Interviewer: The target is CheW from Bacillota, with the sequence MQVVVFSLGQSTYAVEALAVQEIIRRPEYTTLPEAPRHILGLMDFRGLSIPLIHLGHMLSVSAAEEGLRAIVVGSDGFVTAFMVDDVDDVLNLPPESIEPVPSIVSSPFSVPKAVARIKGRLIIVIDPIKLLIRGQELFKQTSRPLFFD

The starting minibinder is DKSFEFWKNFNKAKKELKKKLKGKKVTEAQINMLALMLVFVFEELNPSAEERIKLINKVMIKKLVEFVKGKPSKKERKEIFEELKEEFKEILKQ

Modelled complex:
């Protein structure tokens, strides 16, 4: 399984390379008024407005306030961008390196699907579909109060 | 998933808004605010796809442009949202 490897603080994550449509340096985006910390705003991607989400804040993990990269994740014509600290590598994960998520690896949105052990690294493998769904739900939920609160 | 449908409808509304806003000096942030307002009004009124195009074409866009350029407070955004919803109900009666 080929994956894009990225960092959030001291932790290493990965997402299937087939779900990554682009890796962007210094994405340009438009903020939303009164948005929470995990919603950076909207960016233009191939003629569409897509959410840009601070992934560390979304997952409640320690991460840089301004990451070096955004990863554009897409499936079935739906795309969302996630700011990460940096993109470290692209690896092929052998099936035997992949394990079930340990109980101590918890997430508010259950986006981890597996853990990989490779060359002394522990890599948290993220489900790209759950990441997309949760990211877009979170953006919708936080933008609605702009008009109703 | 309803979240994917929301973003599909947001981008459709934004595309139609950009057509009506051509030549008017509005920022991308202002267009985004108008598109969000429209999509949330559409979620409450649940118009057909054809009706959504009619509503965007008949709305008093100059009033909405003046409103977003005034950097409205959250309370003001709520007020114009309710006014827009009432305007759209009247258009749908025609």
């Amino acid at each position: 399984m080929q994956v894009v490897v990225f960092s959030l603080g001291q932790s290493t994550y990965a997402v299937e390379a087939l779900a990554v449509q682009e890796i962007i340096r210094r994405p340009e985006y438009t903020t939303l008024p009164e948005a929470p910390r995990h919603i950076l705003g909207l960016m233009d991607f191939r003629g569409l407005s897509i959410p840009l989400i601070h992934l560390g804040h979304m997952l409640s993990v320690s991460a840089a306030e301004e990451g070096l990269r955004a990863i554009v994740v897409g499936s079935d014509g739906f795309v969302t961008a996630f700011m990460v600290d940096d993109v470290d590598d692209v690896l092929n994960l052998p099936p035997e390196s992949i394990e079930p998520v340990p109980s101590i690896v918890s997430s508010p949105f259950s986006v981890p699907k597996a853990v990989a052990r490779i060359k002394g690294r522990l890599i948290i493998v993220i489900d790209p579909i759950k990441l997309l769904i949760r990211g877009q739900e979170l953006f919708k939920q936080t933008s609605r109060p702009l008009f109703f609160d | 998933d309803k979240s994917f449908e929301f973003w599909k409808n947001f981008n459709k509304a934004k595309k139609e808004l950009k057509k009506k806003l051509k030549g008017k000096k509005v920022t991308e942030a202002q267009i985004n605010m108008l598109a969000l307002m429209l999509v949330f009004v559409f979620e409450e009124l649940n118009p057909s796809a054809e009706e959504r195009i009619k509503l965007i074409n008949k709305v008093m866009i100059k009033k909405l442009v003046e409103f977003v350029k005034g950097k409205p407070s959250k309370k003001e955004r709520k007020e114009i949202f309710e006014e827009l919803k009432e305007e759209f109900k009247e258009i749908l009666k025609q």

Designer: All the structures and binding effects here are computed estimates that experiments would have to confirm.

Interviewer: The first round is F40Y, in the binder's second helix, where F40 rests against target S143, R144 and F147. Is it worth pursuing?

Designer: Yes, it's predicted to bind better, and it becomes the baseline. Y40 keeps those contacts, reaches target K140 and F148, and hydrogen-bonds to S143 and the backbone of K140 and R144. The added hydroxyl probably suits a spot where polar groups border aromatic rings.

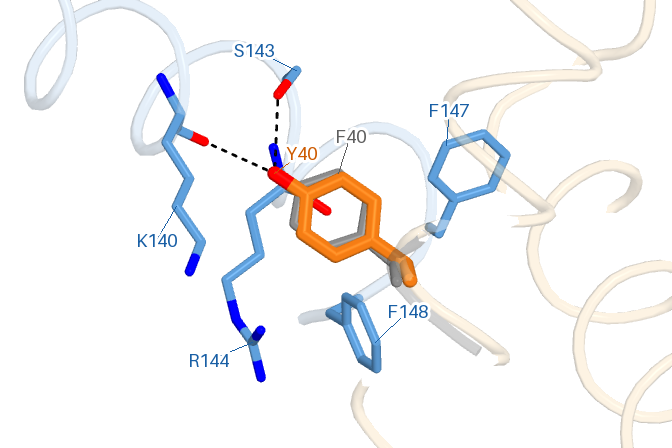
F40Y near target K140, S143, R144, F147 and F148, with the old side chain gray, the new one orange and target residues blue. In every panel, a dashed line is a polar contact in that particular model; only those that persist from model to model count as bonds in the text.

Interviewer: Binder K74, in the fifth helix, hydrogen-bonds to the backbone of target F148. Would K74G help or hurt?

Designer: Neither, really, in the prediction, so the baseline stays. Glycine makes no lasting target contact, which suggests the lysine's bond is dispensable.

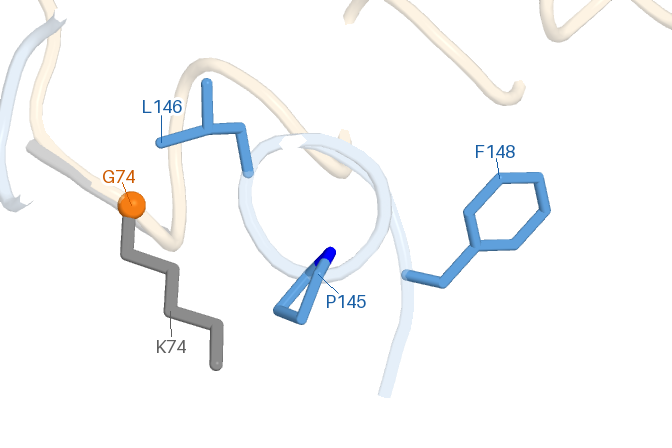
K74G near target P145, L146 and F148.

Interviewer: Next is F10L+E43T+F81T. F10, in the first helix, touches target L42; E43 forms salt bridges with target K140 and R144; and F81 lies against target F147 and F148. Would binding be unaffected?

Designer: No, predicted binding drops sharply. L10 only grazes L42, T43 loses the salt bridges, and T81 keeps just F148. Shrinking two aromatic side chains plausibly loosens the packing, but no single substitution can be blamed.

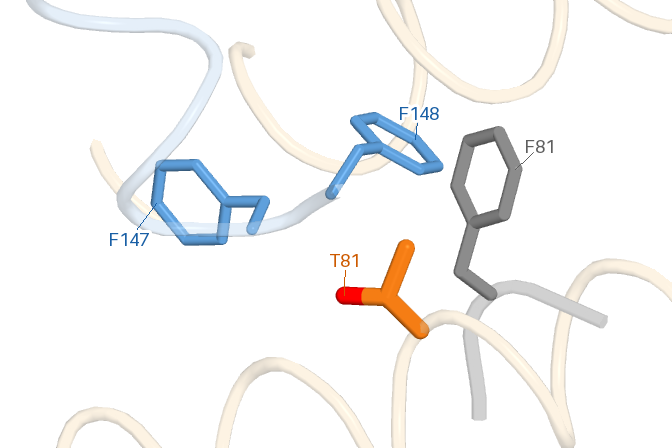
F81T near target F147 and F148.

Interviewer: Is M37W+E43Q+F81Y worth pursuing? Binder M37 touches target F147, alongside F81, and E43 has those salt bridges.

Designer: No, it's predicted to bind far worse, and it has no reliable bound arrangement. Two larger side chains may crowd F147, though the loss of E43's charge is mixed in.

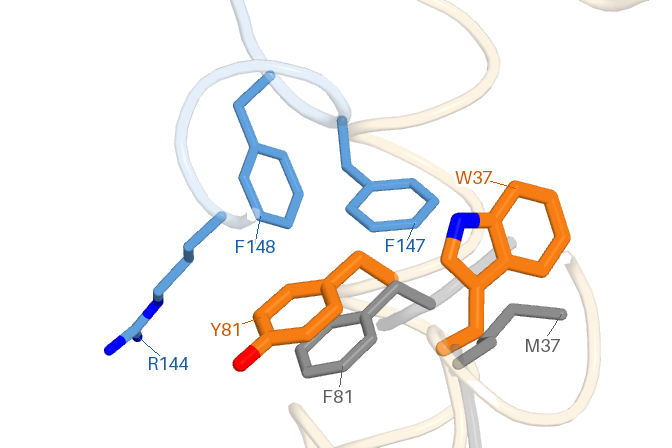
F81Y and M37W near target R144, F147 and F148.

Interviewer: Would F4E+N11Q+R77L help or hurt? Binder F4 touches target F78, while N11 contacts target L48 and bonds to the S49 backbone. Binder R77 pairs with target E34, bonds to the L146 backbone and leans on L146 and F147.

Designer: Hurt, and badly, by the prediction. E4 and Q11 keep their predecessors' contacts. L77 sits against target P33, L146 and F147 but cannot make arginine's salt bridge or hydrogen bond. That makes it a suspect, though this round doesn't isolate it.

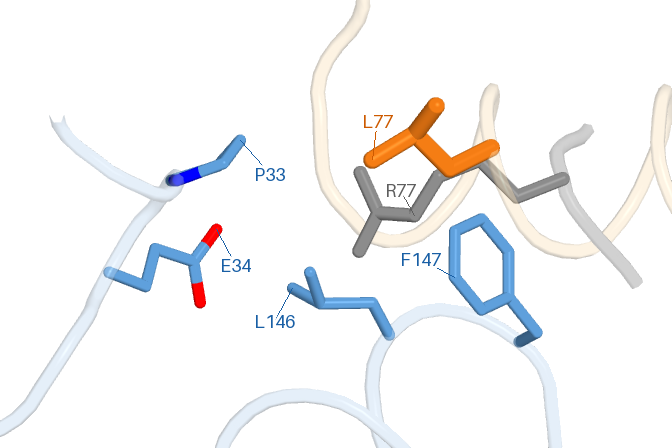
R77L near target P33, E34, L146 and F147.

Interviewer: Binder W7 nestles among target L42, P51, Q136 and F139, E43 pairs with target K140 and R144, and E44 touches target F148. Would W7K+E43Q+E44F leave binding unchanged?

Designer: No, computed binding falls steeply, and the binder's placement becomes uncertain. Putting a charge where tryptophan covered a largely hydrophobic patch is a likely cost, but the other substitutions could contribute.

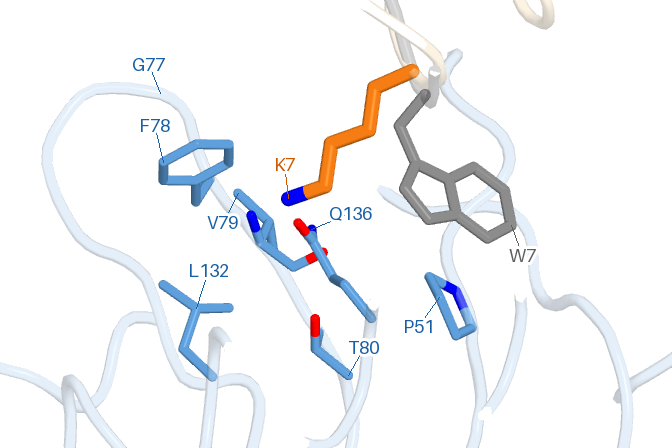
W7K laid onto the earlier design's pose, near target P51, G77, F78, V79, T80, L132 and Q136.

Interviewer: What about F4E alone, replacing the ring that touches target F78? Is that worth pursuing?

Designer: Yes, it's predicted to bind better, and it joins F40Y in the baseline. E4 still touches F78, while binder S3 gains contact with F78 and L36 with target F139. The contacts don't clearly explain the gain, though glutamate often stabilizes the start of a helix. This points to N11Q or R77L as the earlier trouble.

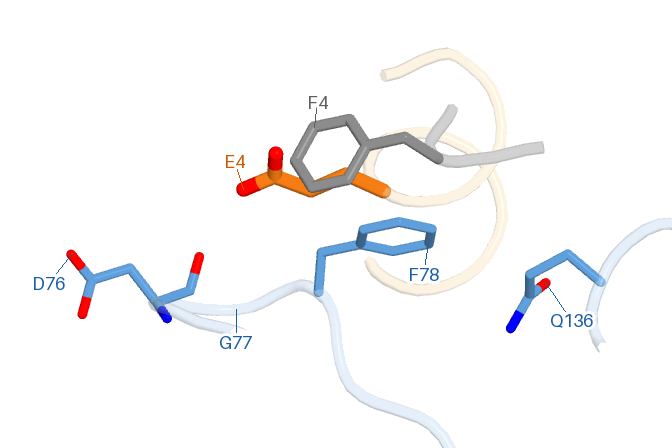
F4E near target D76, G77, F78 and Q136.

Interviewer: Binder K14 hydrogen-bonds to S49 on a target strand. Would K14M help or hurt?

Designer: Hurt: the predicted loss is large, and no dependable complex emerges. Methionine is similar in length but lacks the charged, hydrogen-bonding tip, so that tip probably helps position the first helix.

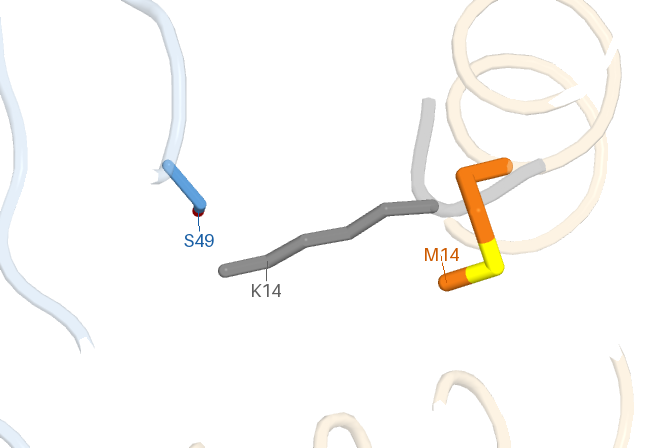
K14M laid onto the earlier design's pose, near target S49.

Interviewer: Binder L36 fits against target F139, S143 and F147. Is it true that L36Y would make no difference?

Designer: No, modelled binding is much weaker. Tyrosine reaches target L32 and L146 but gives up F139, and binder S3, F6 and F10 each lose contact with part of the target. The ring may be too bulky here, nudging the first helix out of place.

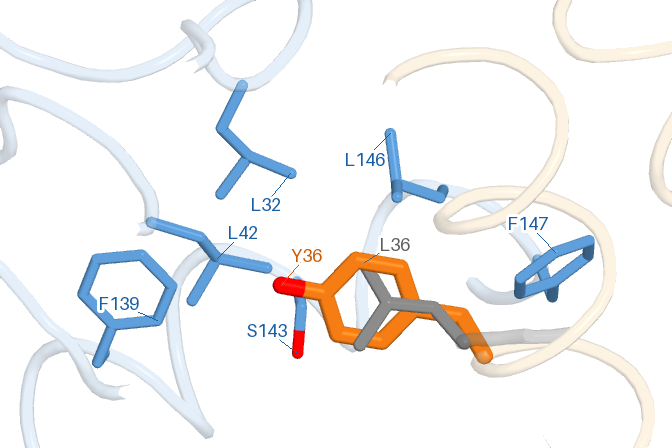
L36Y near target L32, L42, F139, S143, L146 and F147.

Interviewer: Is S3F+M33Y+R77Y worth pursuing? Binder S3 touches target F78 and Q136, M33 touches target P33, L146 and F147, and R77 bonds to target E34 and L146.

Designer: No, it's expected to bind worse. F3 spreads onto target I133, E137 and K140, and Y33 keeps methionine's partners, but Y77 only brushes L146. Losing arginine's bonds may outweigh the added packing, though the effects can't be separated.

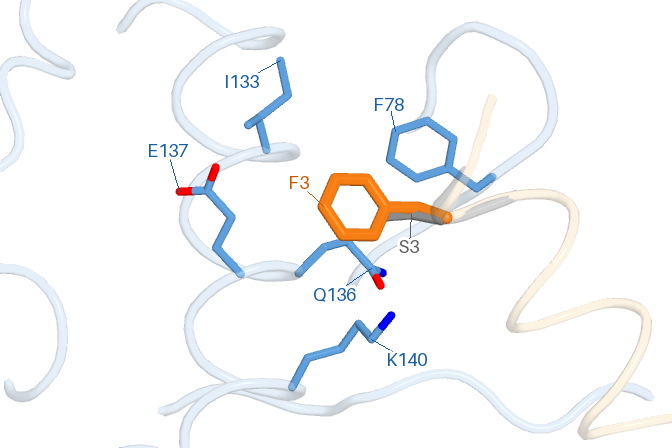
S3F near target F78, I133, Q136, E137 and K140.

Interviewer: Binder E28 touches target T30, Y40 bonds to target S143, and both Y40 and F81 press on target F147 and F148. Would E28G+Y40T+F81L help or hurt?

Designer: Hurt, heavily, in the prediction, with no trustworthy placement on the target. Removing both rings probably leaves those phenylalanines poorly covered, and glycine could also weaken the second helix.

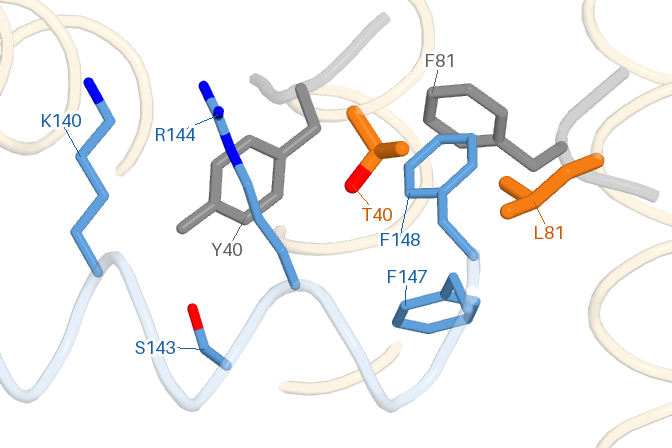
Y40T and F81L near target K140, S143, R144, F147 and F148.

Interviewer: Now M33I+P47A+M60P. Binder M33 touches target P33, L146 and F147, while P47 and M60 sit in binder loops with no regular target contact. Would binding be unaffected?

Designer: No, predicted binding rises, and all three enter the baseline. I33 keeps P33 and F147, and the loop positions still make no lasting contact. Binder W7 gains target F78 and Y40 regains K140, while E43 loses R144. A more compact residue at 33 or altered loops could improve the fit, but the credit belongs to the set.

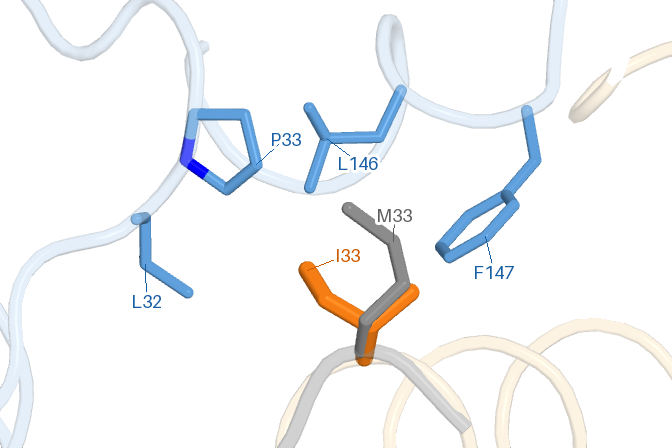
M33I near target L32, P33, L146 and F147.

Interviewer: Binder R77 still pairs with target E34, bonds to the L146 backbone and rests on L146 and F147. Is R77K worth pursuing?

Designer: No, it's predicted to bind far worse. Lysine keeps the salt bridge but loses the backbone bond and the packing. Positive charge alone apparently isn't enough: arginine's broad, flat tip can bond in several directions while lying against its neighbors.

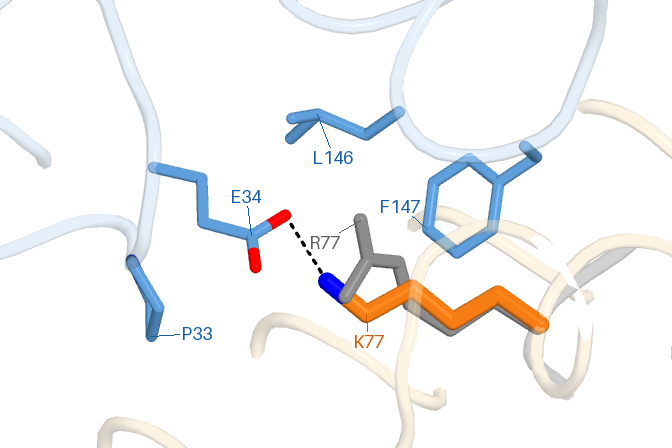
R77K near target P33, E34, L146 and F147.

Interviewer: Would R77I, at that same site by target E34, L146 and F147, help or hurt?

Designer: Hurt, by a wide computed margin. Isoleucine retains only the F147 contact. Together with the lysine result, and consistent with the leucine and tyrosine combinations, this suggests the site needs polar bonding and packing together.

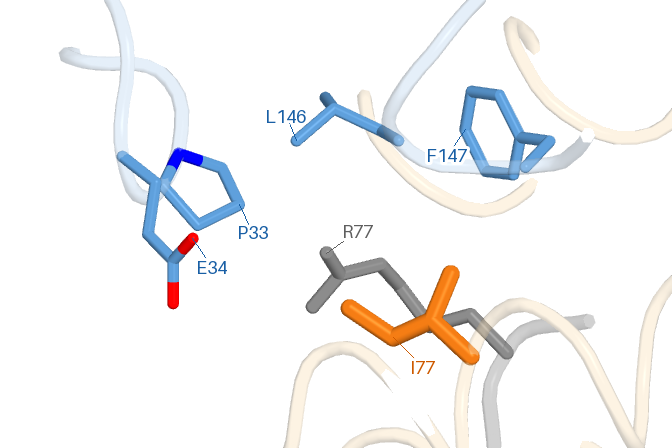
R77I near target P33, E34, L146 and F147.

Interviewer: Binder M37 lies against target F147. Would M37H leave binding as it is?

Designer: No, the prediction shows a large drop. Histidine still touches F147, but neighboring binder L36 loses target F139 and S143. A rigid, polar ring probably fits less well than flexible, nonpolar methionine, which could also bear on the tryptophan combination.

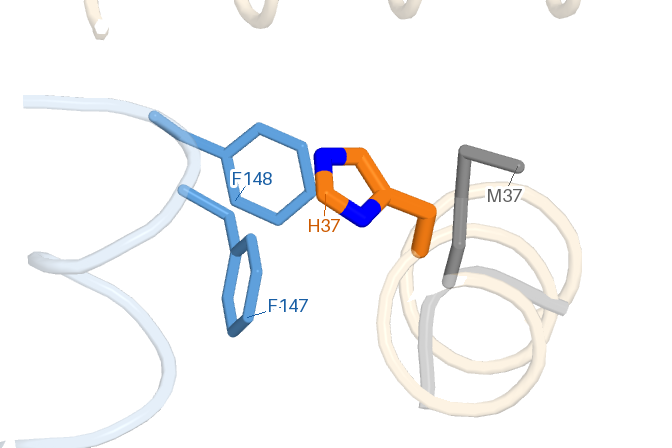
M37H near target F147 and F148.

Interviewer: Is E4Q+F6M+E44D worth pursuing? Binder E4 now touches target G77, F6 covers target F139 and K140, and E44 touches target F148.

Designer: No, modelled binding is far poorer. Q4 shifts to target F78, M6 makes no stable contact, and D44 trades F148 for a salt bridge with target R144. Binder S3 and W7 also lose F78. A loosened first helix is plausible, but I can't single out a cause.

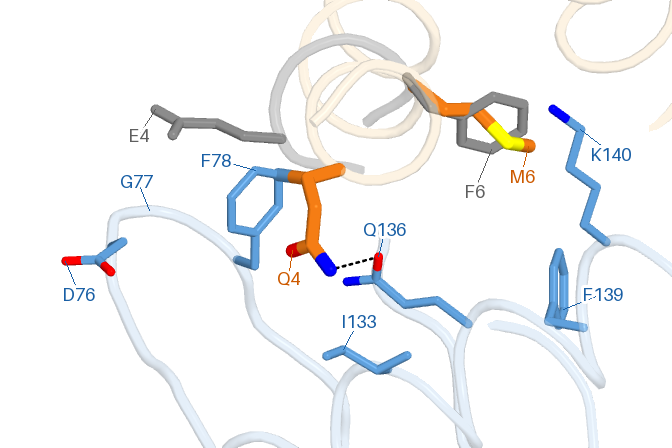
E4Q and F6M near target D76, G77, F78, I133, Q136, F139 and K140.

Interviewer: Binder N11 rests on target L48 and S49 and bonds to the S49 backbone. Would N11S help or hurt?

Designer: Hurt, substantially, according to the prediction. Serine keeps the bond and the L48 contact but no longer packs against S49, and binder F6 and W7 lose contacts too. Glutamine also kept that bond in a combination that fared poorly, so asparagine's particular size may matter.

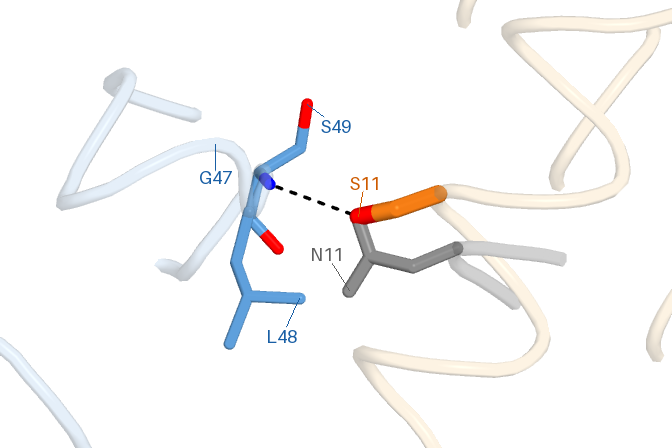
N11S near target G47, L48 and S49.

Interviewer: Binder E43 forms a salt bridge with target K140. Is it true that E43I would leave binding unaffected?

Designer: Yes, predicted binding is essentially the same, and the baseline stands. Isoleucine makes no persistent target contact, so the bridge seems to add little, perhaps because water competes for both charges. That also makes E43 a less likely culprit in the earlier combinations.

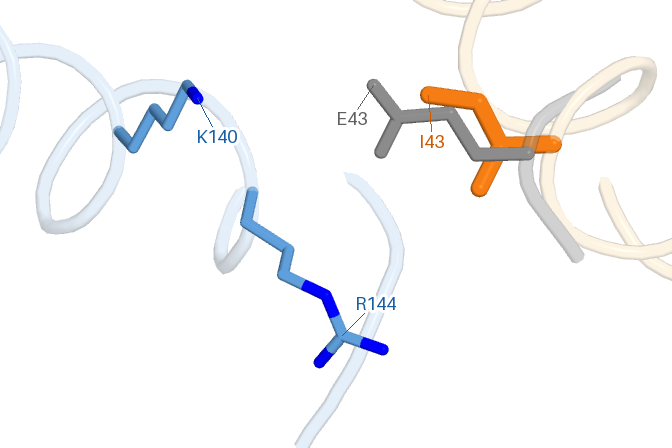
E43I near target K140 and R144.

Interviewer: Which design comes out best overall?

Designer: The one carrying F4E+M33I+Y40 substitution F40Y, together with P47A+M60P. It's predicted to bind far better than the start, with a confidently modelled interface. Its sequence is DKSEEFWKNFNKAKKELKKKLKGKKVTEAQINILALMLVYVFEELNASAEERIKLINKVPIKKLVEFVKGKPSKKERKEIFEELKEEFKEILKQ

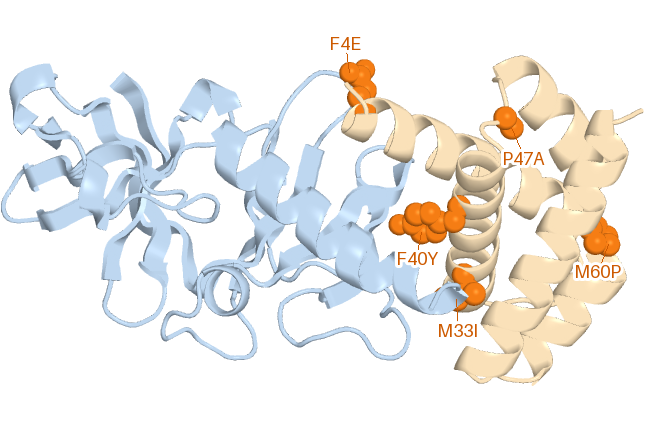
The whole final complex, with the target pale blue, the binder pale orange and side chains that differ from the start as orange spheres.

Interviewer: So what does this target want from a binder?

Designer: The predictions favor close hydrophobic packing around target F139, F147 and F148, supported by well-placed polar bonds. On the binder, that means tyrosine at 40 to pack and bond to target S143, leucine at 36, flexible methionine at 37, and arginine at 77 to join target E34 and L146. Along the first helix, they favor N11 and K14 against target S49, and glutamate over phenylalanine at 4. Binder W7, F6, F10, I33 and F81 supply further packing, though their support comes only from combined substitutions.

The predictions argue against extra bulk at 36, a polar ring at 37, a shorter side chain at 11, a nonpolar tip at 14, and even lysine in place of R77. Binder E43 and K74 look more forgiving, so a salt bridge or hydrogen bond in a model doesn't by itself make a position important.